# A nanobody against a TerB family tellurite resistance protein

The target, a TerB family protein from Bacteroidota, has this sequence: MQNESYHLGLLHFVHLLVTVDGHIDERERAAILAIKKEENISDKVFHDFEMKAESASEPEIYTDGIAYFAAYTDEEKLAAFVHLYKLAEADASITNKEVRFLLYGLKATKISFEDVVLTAGMSGK

The starting nanobody is: QVQLVESGGALVQPGGSLRLSCAASGFLFDFDVARWYRQAPGKEREWVAGMAIQEDVKSYEDSVKGRFTISRDDARNTVYLQMNSLKPEDTAVYYCNVKGKDDYWGQGTQVTVSS

Folding the sequences together gives this model.
């Protein structure tokens, strides 16, 4: 998959999680920027998504995000969901139910939520 | 190259129903997402409904939820928008969009809802 497509899918689902209660705090913003740095997401891709997110509704972002993730390999899905799980751990307002909902919205995935949790614990850092 | 041909737009009274069609010249299951947009006079184009084709996951803009249904017929390579309980606010040109490697757009079909 192209790096840009991987980054856009991740940003779509990150956005859905951080806006679930209409609440974005300083820790959530810092976590988003940490993901941007860790994944080496270009300023252009990040800015383009922010522009879309300003005008797009949650349902539009969800449907587009699902379509991006459908093209992921299982390794890419796992890596992306480790980010989402860690984001939910950092914010009590985001529950594992929301992460599970996104994961199990993907039709042909072979990874489980337990795989995500295990992988996140191995990276621990 | 994929061509999209929209049809079904008409003048209809409030509360009426219309079904829009978007026939694709290629196979729909080769694409990632199908969408409907609309543009009212003097307004920016807005997203109305979308479908992740492989997952068959559908979503709708809040003002049309419960009234509009996106669907597809893979044998006919056609995307549909069923519009029920139409309101004057639904008056717009409706555009079909499919995305795979590239984005493809239809020409638009006019829907007018007036008393």
């Amino acid at each position: 998959m192209q790096n840009e497509s991987y980054h856009l899918g991740l940003l779509h689902f990150v956005h859905l999680l951080v806006t679930v209660d209409g609440h974005i705090d300083e820790r959530e913003r810092a976590a988003i920027l940490a993901i941007k740095k860790e994944e080496n997401i270009s300023d252009k891709v990040f800015h383009d998504f922010e522009m879309k997110a300003e005008s797009a509704s949650e349902p539009e972002i969800y449907t587009d995000g699902i379509a991006y993730f459908a093209a992921y390999t299982d390794e890419e899905k796992l890596a992306a969901f480790v980010h989402l799980y860690k984001l939910a751990e950092a914010d009590a307002s985001i529950t594992n139910k929301e992460v599970r909902f996104l994961l199990y919205g993907l039709k042909a995935t072979k990874i489980s939520f337990e795989d995500v949790v295990l992988t996140a614990g191995m990276s621990g850092k | 190259q994929v061509q999209l041909v929209e049809s079904g737009g008409a003048l209809v009274q409030p509360g009426g129903s219309l079904r829009l069609s978007c026939a694709a010249s290629g196979f729909l299951f080769d694409f990632d997402v199908a969408r409907w947009y609309r543009q009212a006079p003097g307004k920016e184009r807005e997203w109305v409904a979308g479908m992740a084709i492989q997952e068959d996951v559908k979503s709708y803009e809040d003002s049309v939820k419960g009234r509009f249904t996106i669907s597809r017929d893979d044998a006919r390579n056609t995307v549909y928008l069923q519009m029920n309980s139409l309101k004057p606010e639904d008056t717009a040109v409706y555009y079909c969009n499919v995305k795979g490697k590239d984005d493809y757009w239809g020409q638009g079909t006019q829907v007018t809802v007036s008393s």

The site is a largely helical stretch of the target from P59 to A71, together with K52 and the residues around L106 and K107. Numbering runs sequentially along each chain, without an antibody numbering scheme. All structures and outcomes here come from a structural model, so they are plausible predictions that no experiment has checked.

The starting nanobody has no reliably modelled position on the target. Each mutant is made from, and compared with, the best design so far.

## CDR2 and its neighbouring loops

D32M+E55Y leaves predicted affinity about where it was. It replaces acids in the binder's CDR1 and CDR2 with larger, uncharged side chains, but the model still cannot place the nanobody, and the starting design stays.

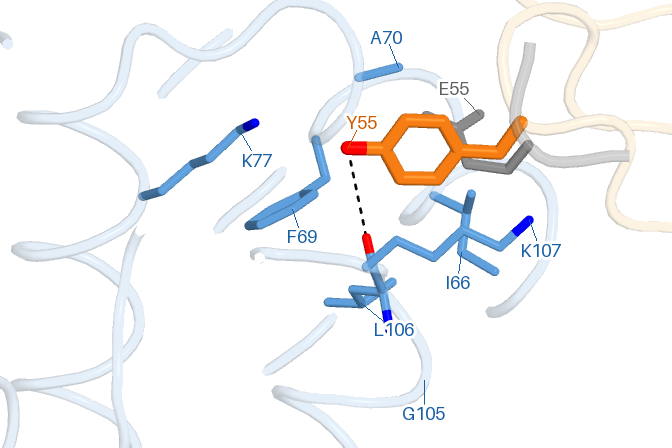
E55Y near target I66, A70 and K107, with the old side chain gray, the new one orange and target residues blue. The close-ups each come from a single predicted structure, whose polar contacts are dashed; the description keeps to bonds found in a majority of the models.

A52S+E55S comes out behind in the prediction. Both CDR2 positions become small and polar. Neither design settles on the target, so there are no contacts to explain the loss.

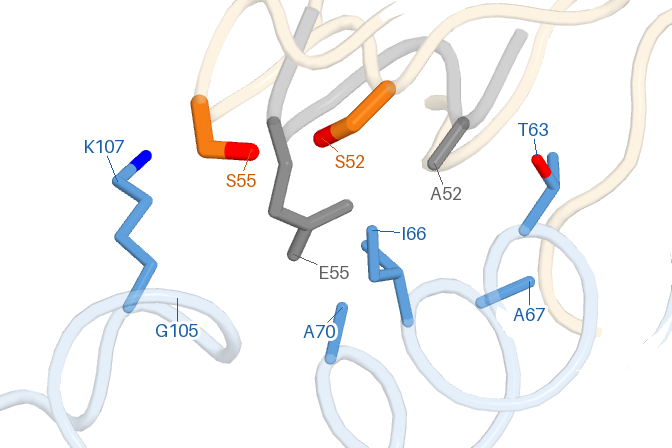
E55S and A52S with target T63, I66, A67 and K107.

K58E+K99E brings a large predicted gain, and the nanobody now has a well-defined pose. In CDR3, E99 forms a hydrogen bond with target Y68, whose hydroxyl suits a carboxylate partner. In CDR2, E58 only grazes target T63. Swapping lysines for glutamates also shifts the binder's charge considerably, so the hydrogen bond may be only part of the reason. Both changes are carried forward.

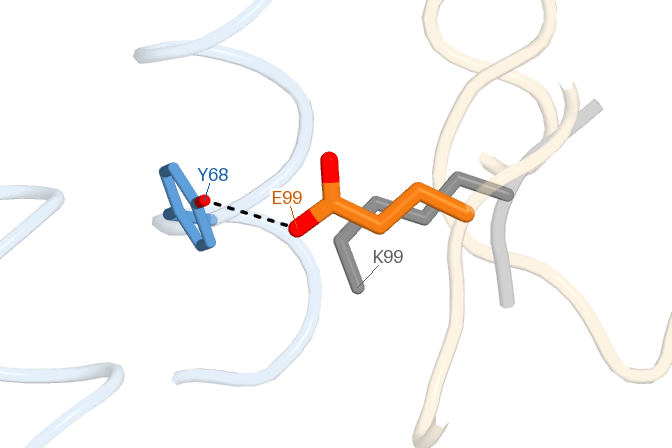
K99E beside target Y68.

With Q54K+S59Q, predicted affinity rises again. The binder's S59 packed against target P59 and made hydrogen bonds to its backbone and to T63. The longer glutamine gives up those bonds but lies across target P59, Y62 and T63. Position 54 just brushes target A70 before and after. Broader packing is a plausible cause, although the two changes are not separated. This mutant becomes the best design so far.

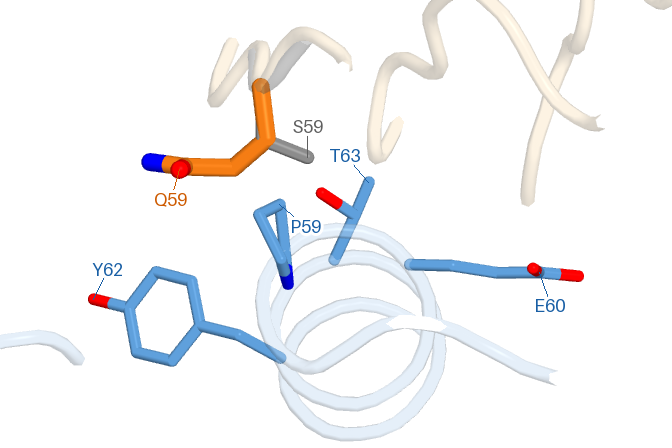
S59Q with target P59, E60, Y62 and T63.

## The middle of the target helix

V33I+A52M causes a large predicted loss. The binder's V33 lay in loose contact with target T63, D64 and A67, while A52 packed against I66 and A67. With both enlarged, the model no longer finds a dependable pose. An alanine already touching the helix probably has little room to grow into methionine.

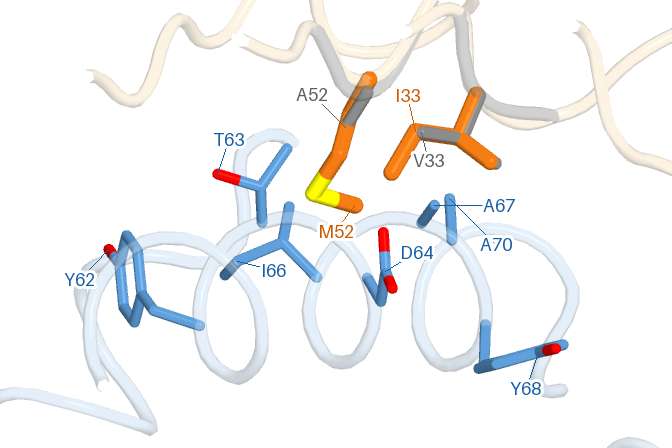
A52M and V33I laid onto the earlier pose, near target T63, D64, I66 and A67.

V57F+E99L is less likely to bind, by the model. Binder position 57 extends its packing from target I66 to Y62 and T63 as well, and V33 now packs against D64. Leucine at 99, however, cannot form the hydrogen bond and hardly reaches target Y68. The added packing apparently does not repay that loss, though the phenylalanine could carry its own cost.

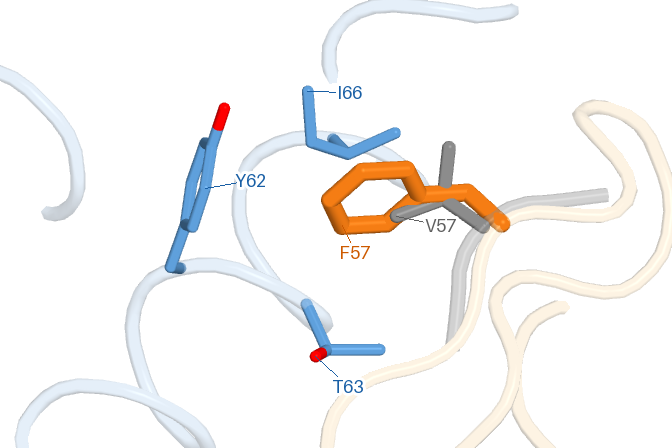
V57F against target Y62, T63 and I66.

For G50E+E99F, predicted affinity falls sharply, and the pose becomes uncertain. The binder's G50 sat just within reach of target T63. A glutamate there adds bulk and negative charge near the target's acidic E60 and D64, while phenylalanine at 99 removes the carboxylate that bonded to Y68. Either could contribute.

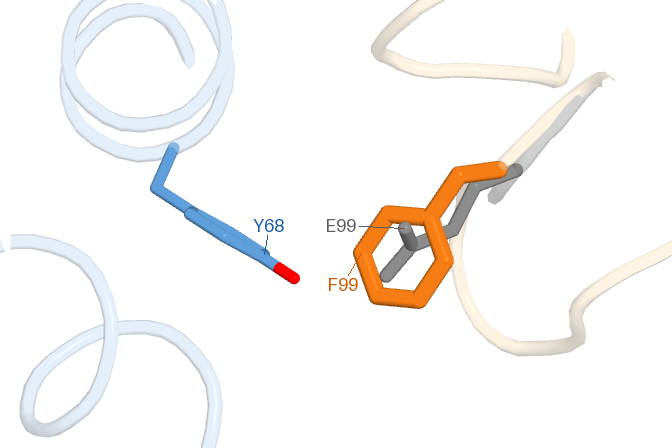
E99F laid onto the earlier pose, beside target Y68.

D32F+A52L comes out far behind in the prediction. The nanobody moves to a different pose: position 32 leaves its faint contact with target A67 for F101 and Y104, and position 52 leaves I66 and A67 for K107 and T109. The larger side chains may not fit the original arrangement, and their new contacts do not compensate.

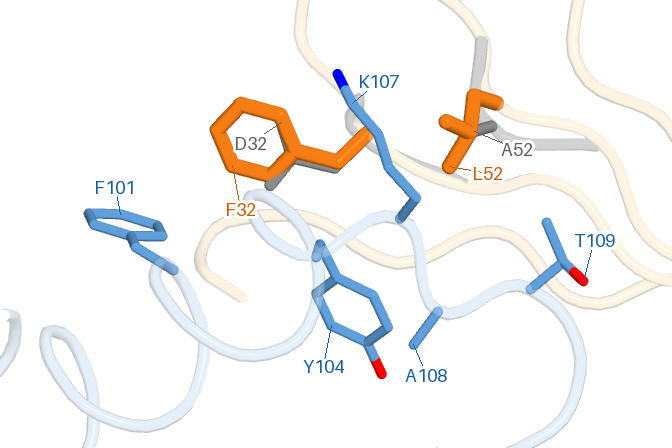
A52L and D32F near target F101, Y104, K107 and T109, with the old binder laid onto the new pose.

D32E+R35Y is another large predicted loss, with no trustworthy placement on the target. The first change merely lengthens an acid that was skimming target A67. The second removes the salt bridge from the binder's R35 to target D64. Although R35 also lies near the like-charged target K52, the result suggests that its bridge is worth that repulsion.

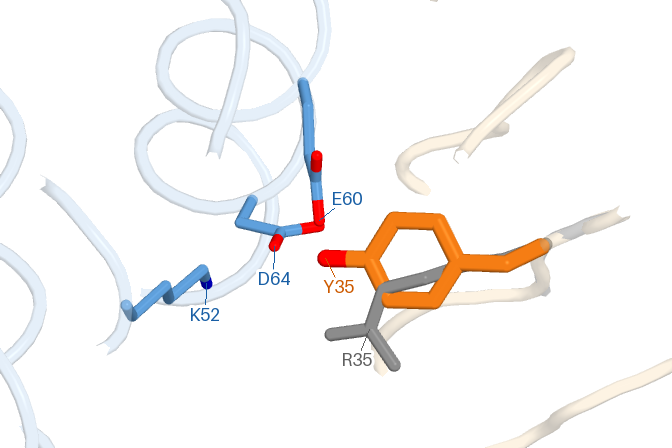
R35Y laid onto the earlier pose, among target K52, E60 and D64.

Predicted affinity falls with A52P+E99D. Proline at binder position 52 retains the packing on target I66 and A67 and adds T63, though it also constrains the backbone. Aspartate at 99 keeps the charge but is one carbon shorter than glutamate, and it makes no lasting contact with the target. Reaching Y68 seems to require length as well as an acidic group.

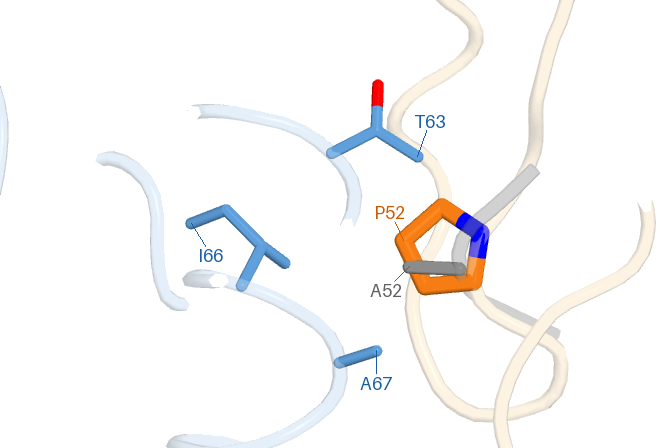
A52P with target T63, I66 and A67.

## Binder positions facing E60, D64 and Y68

R35K+E99K makes binding less likely in the model. K35 keeps the salt bridge to target D64 and adds one to E60, while remaining near K52. K99 restores the starting residue and trades the hydrogen bond for a marginal contact with target Y68. Since the bridge survives, position 99 is the likelier source of the loss. The pose persists, so E99 is not indispensable for placing this design.

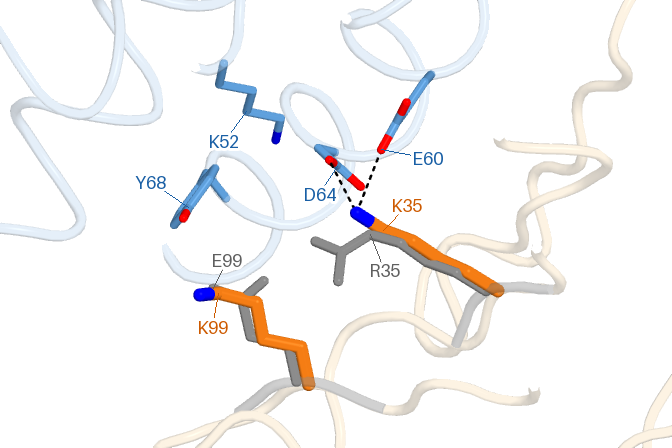
R35K and E99K with target K52, E60, D64 and Y68.

G50N+E99I gives a steep predicted loss, and the model cannot settle on a complex. Asparagine puts a neutral, polar side chain where the binder's glycine approached target T63, and isoleucine cannot hydrogen-bond to Y68. A negative charge at position 50 is thus not needed for this kind of decline.

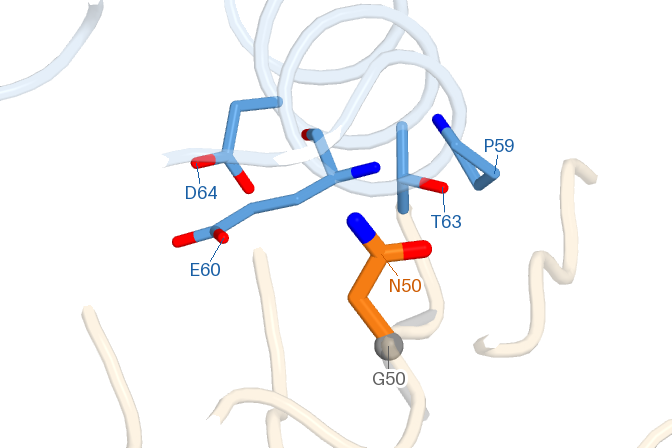
G50N laid onto the earlier pose, near target P59, E60, T63 and D64.

G50I+E99I also falls far behind in the prediction, again without a reliable pose. Acidic, polar and hydrophobic residues at binder position 50 have now fared alike, which suggests a lack of space next to target T63. Each came with a change at 99, so this remains an inference, but the mutants with L, D or K at 99 kept both G50 and a pose.

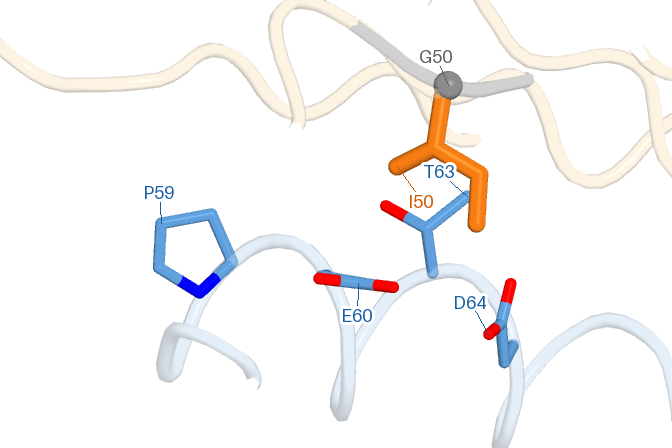
G50I laid onto the earlier pose, near target P59, E60, T63 and D64.

## Along the helix from P59 to A71

D32H+A52T yields a predicted loss. The binder's H32 makes only glancing contact with target A67 and A71. T52, like proline, adds T63 to the packing on I66 and A67. No contact disappears, so the contacts do not explain the result, although a branched side chain may be a tight fit at 52.

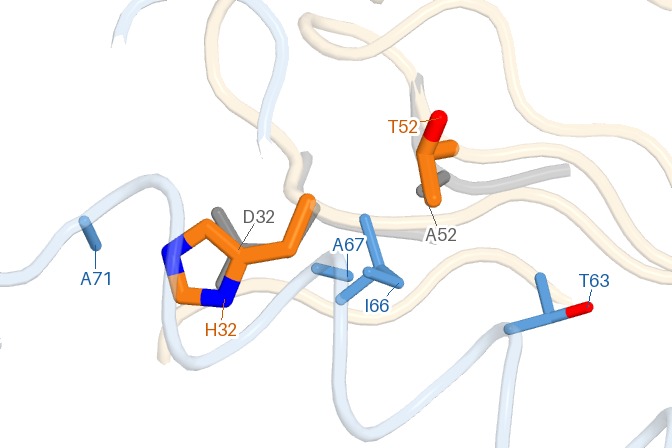
A52T and D32H with target T63, I66, A67 and A71.

A52N+Q59M is much less likely to bind, by the model, and its position on the target is unresolved. Asparagine brings a larger, polar group to the nonpolar surface of target I66 and A67. Methionine removes the amide from the binder side chain that covered P59, Y62 and T63. The earlier mutants at 52 make asparagine the stronger suspect, without clearing methionine.

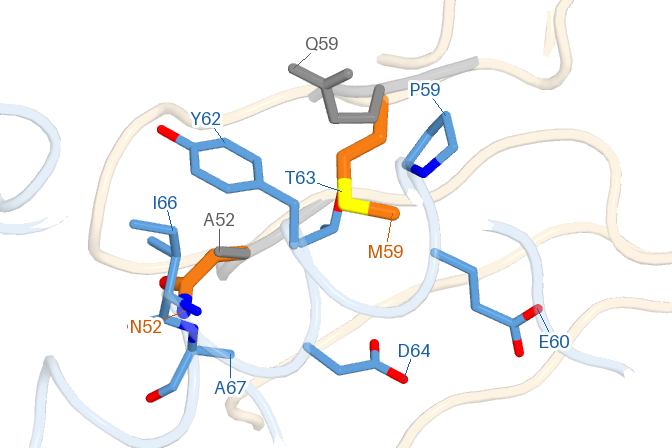
Q59M and A52N laid onto the earlier pose, near target P59, Y62, T63, I66 and A67.

D32L+V33L comes out ahead in the prediction. Where D32 only skimmed target A67, L32 packs against Y68 and A71. L33 turns the valine's loose contacts with T63, D64 and A67 into close packing and also reaches Y68. Elsewhere, the binder's E55 gains packing on target L106, and E99 on Y68. Leucines suit this patch of alanine methyl groups and a tyrosine ring, and probably fill space that was left open. The pair shares the credit, and both are carried forward.

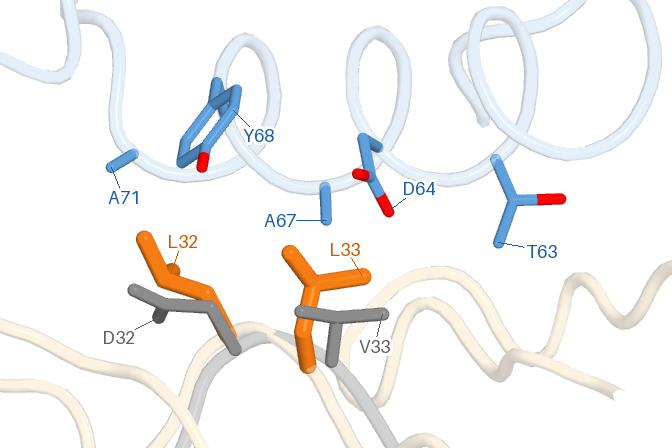
V33L and D32L with target T63, D64, A67, Y68 and A71.

With K54A+Q59S, predicted affinity falls. Binder position 54 still only brushes target A70. Serine at 59 regains its hydrogen bonds to the P59 backbone and T63 of the target, but loses the packing on Y62 and T63. This mirrors S59Q and suggests that coverage matters more here than those bonds, though position 54 changed on both occasions.

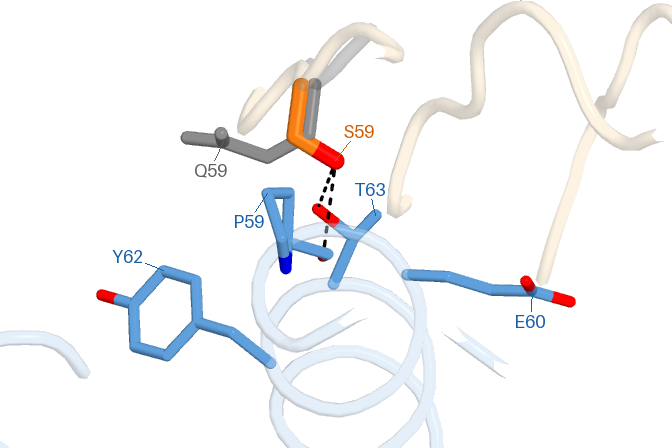
Q59S with target P59, E60, Y62 and T63.

## What the target asks of a binder

The best design overall carries D32L+V33L+Q54K+K58E+S59Q+K99E. It has a confidently modelled interface and a large predicted gain over the start.

Its sequence is: QVQLVESGGALVQPGGSLRLSCAASGFLFDFLLARWYRQAPGKEREWVAGMAIKEDVEQYEDSVKGRFTISRDDARNTVYLQMNSLKPEDTAVYYCNVEGKDDYWGQGTQVTVSS

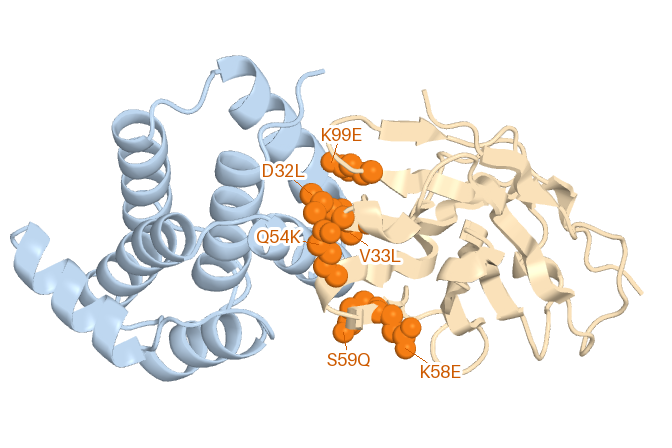
The final complex, with the target pale blue, the binder pale orange and side chains that differ from the start as orange spheres.

The predictions favor a binder that packs closely along the target helix. Leucines at binder positions 32 and 33 cover the surface from T63 to A71, a small alanine at 52 meets I66 and A67, and V57 rests on Y62 and I66. Q59 spreads over target P59, Y62 and T63, while framework W47, never varied, packs on P59 and E60. At the edge, binder E55 packs against I66, A70, L106 and K107, with backbone-mediated hydrogen bonds to K107.

Among polar contacts, the predictions favor a positive side chain at binder position 35 for target D64, and a glutamate at 99 long enough to hydrogen-bond to Y68. They argue against adding a side chain at G50, enlarging A52, removing the charge at 35, or making position 99 shorter, hydrophobic or basic. Because every mutant carries paired changes, these preferences are best supported where several mutants agree, at positions 50, 52 and 99.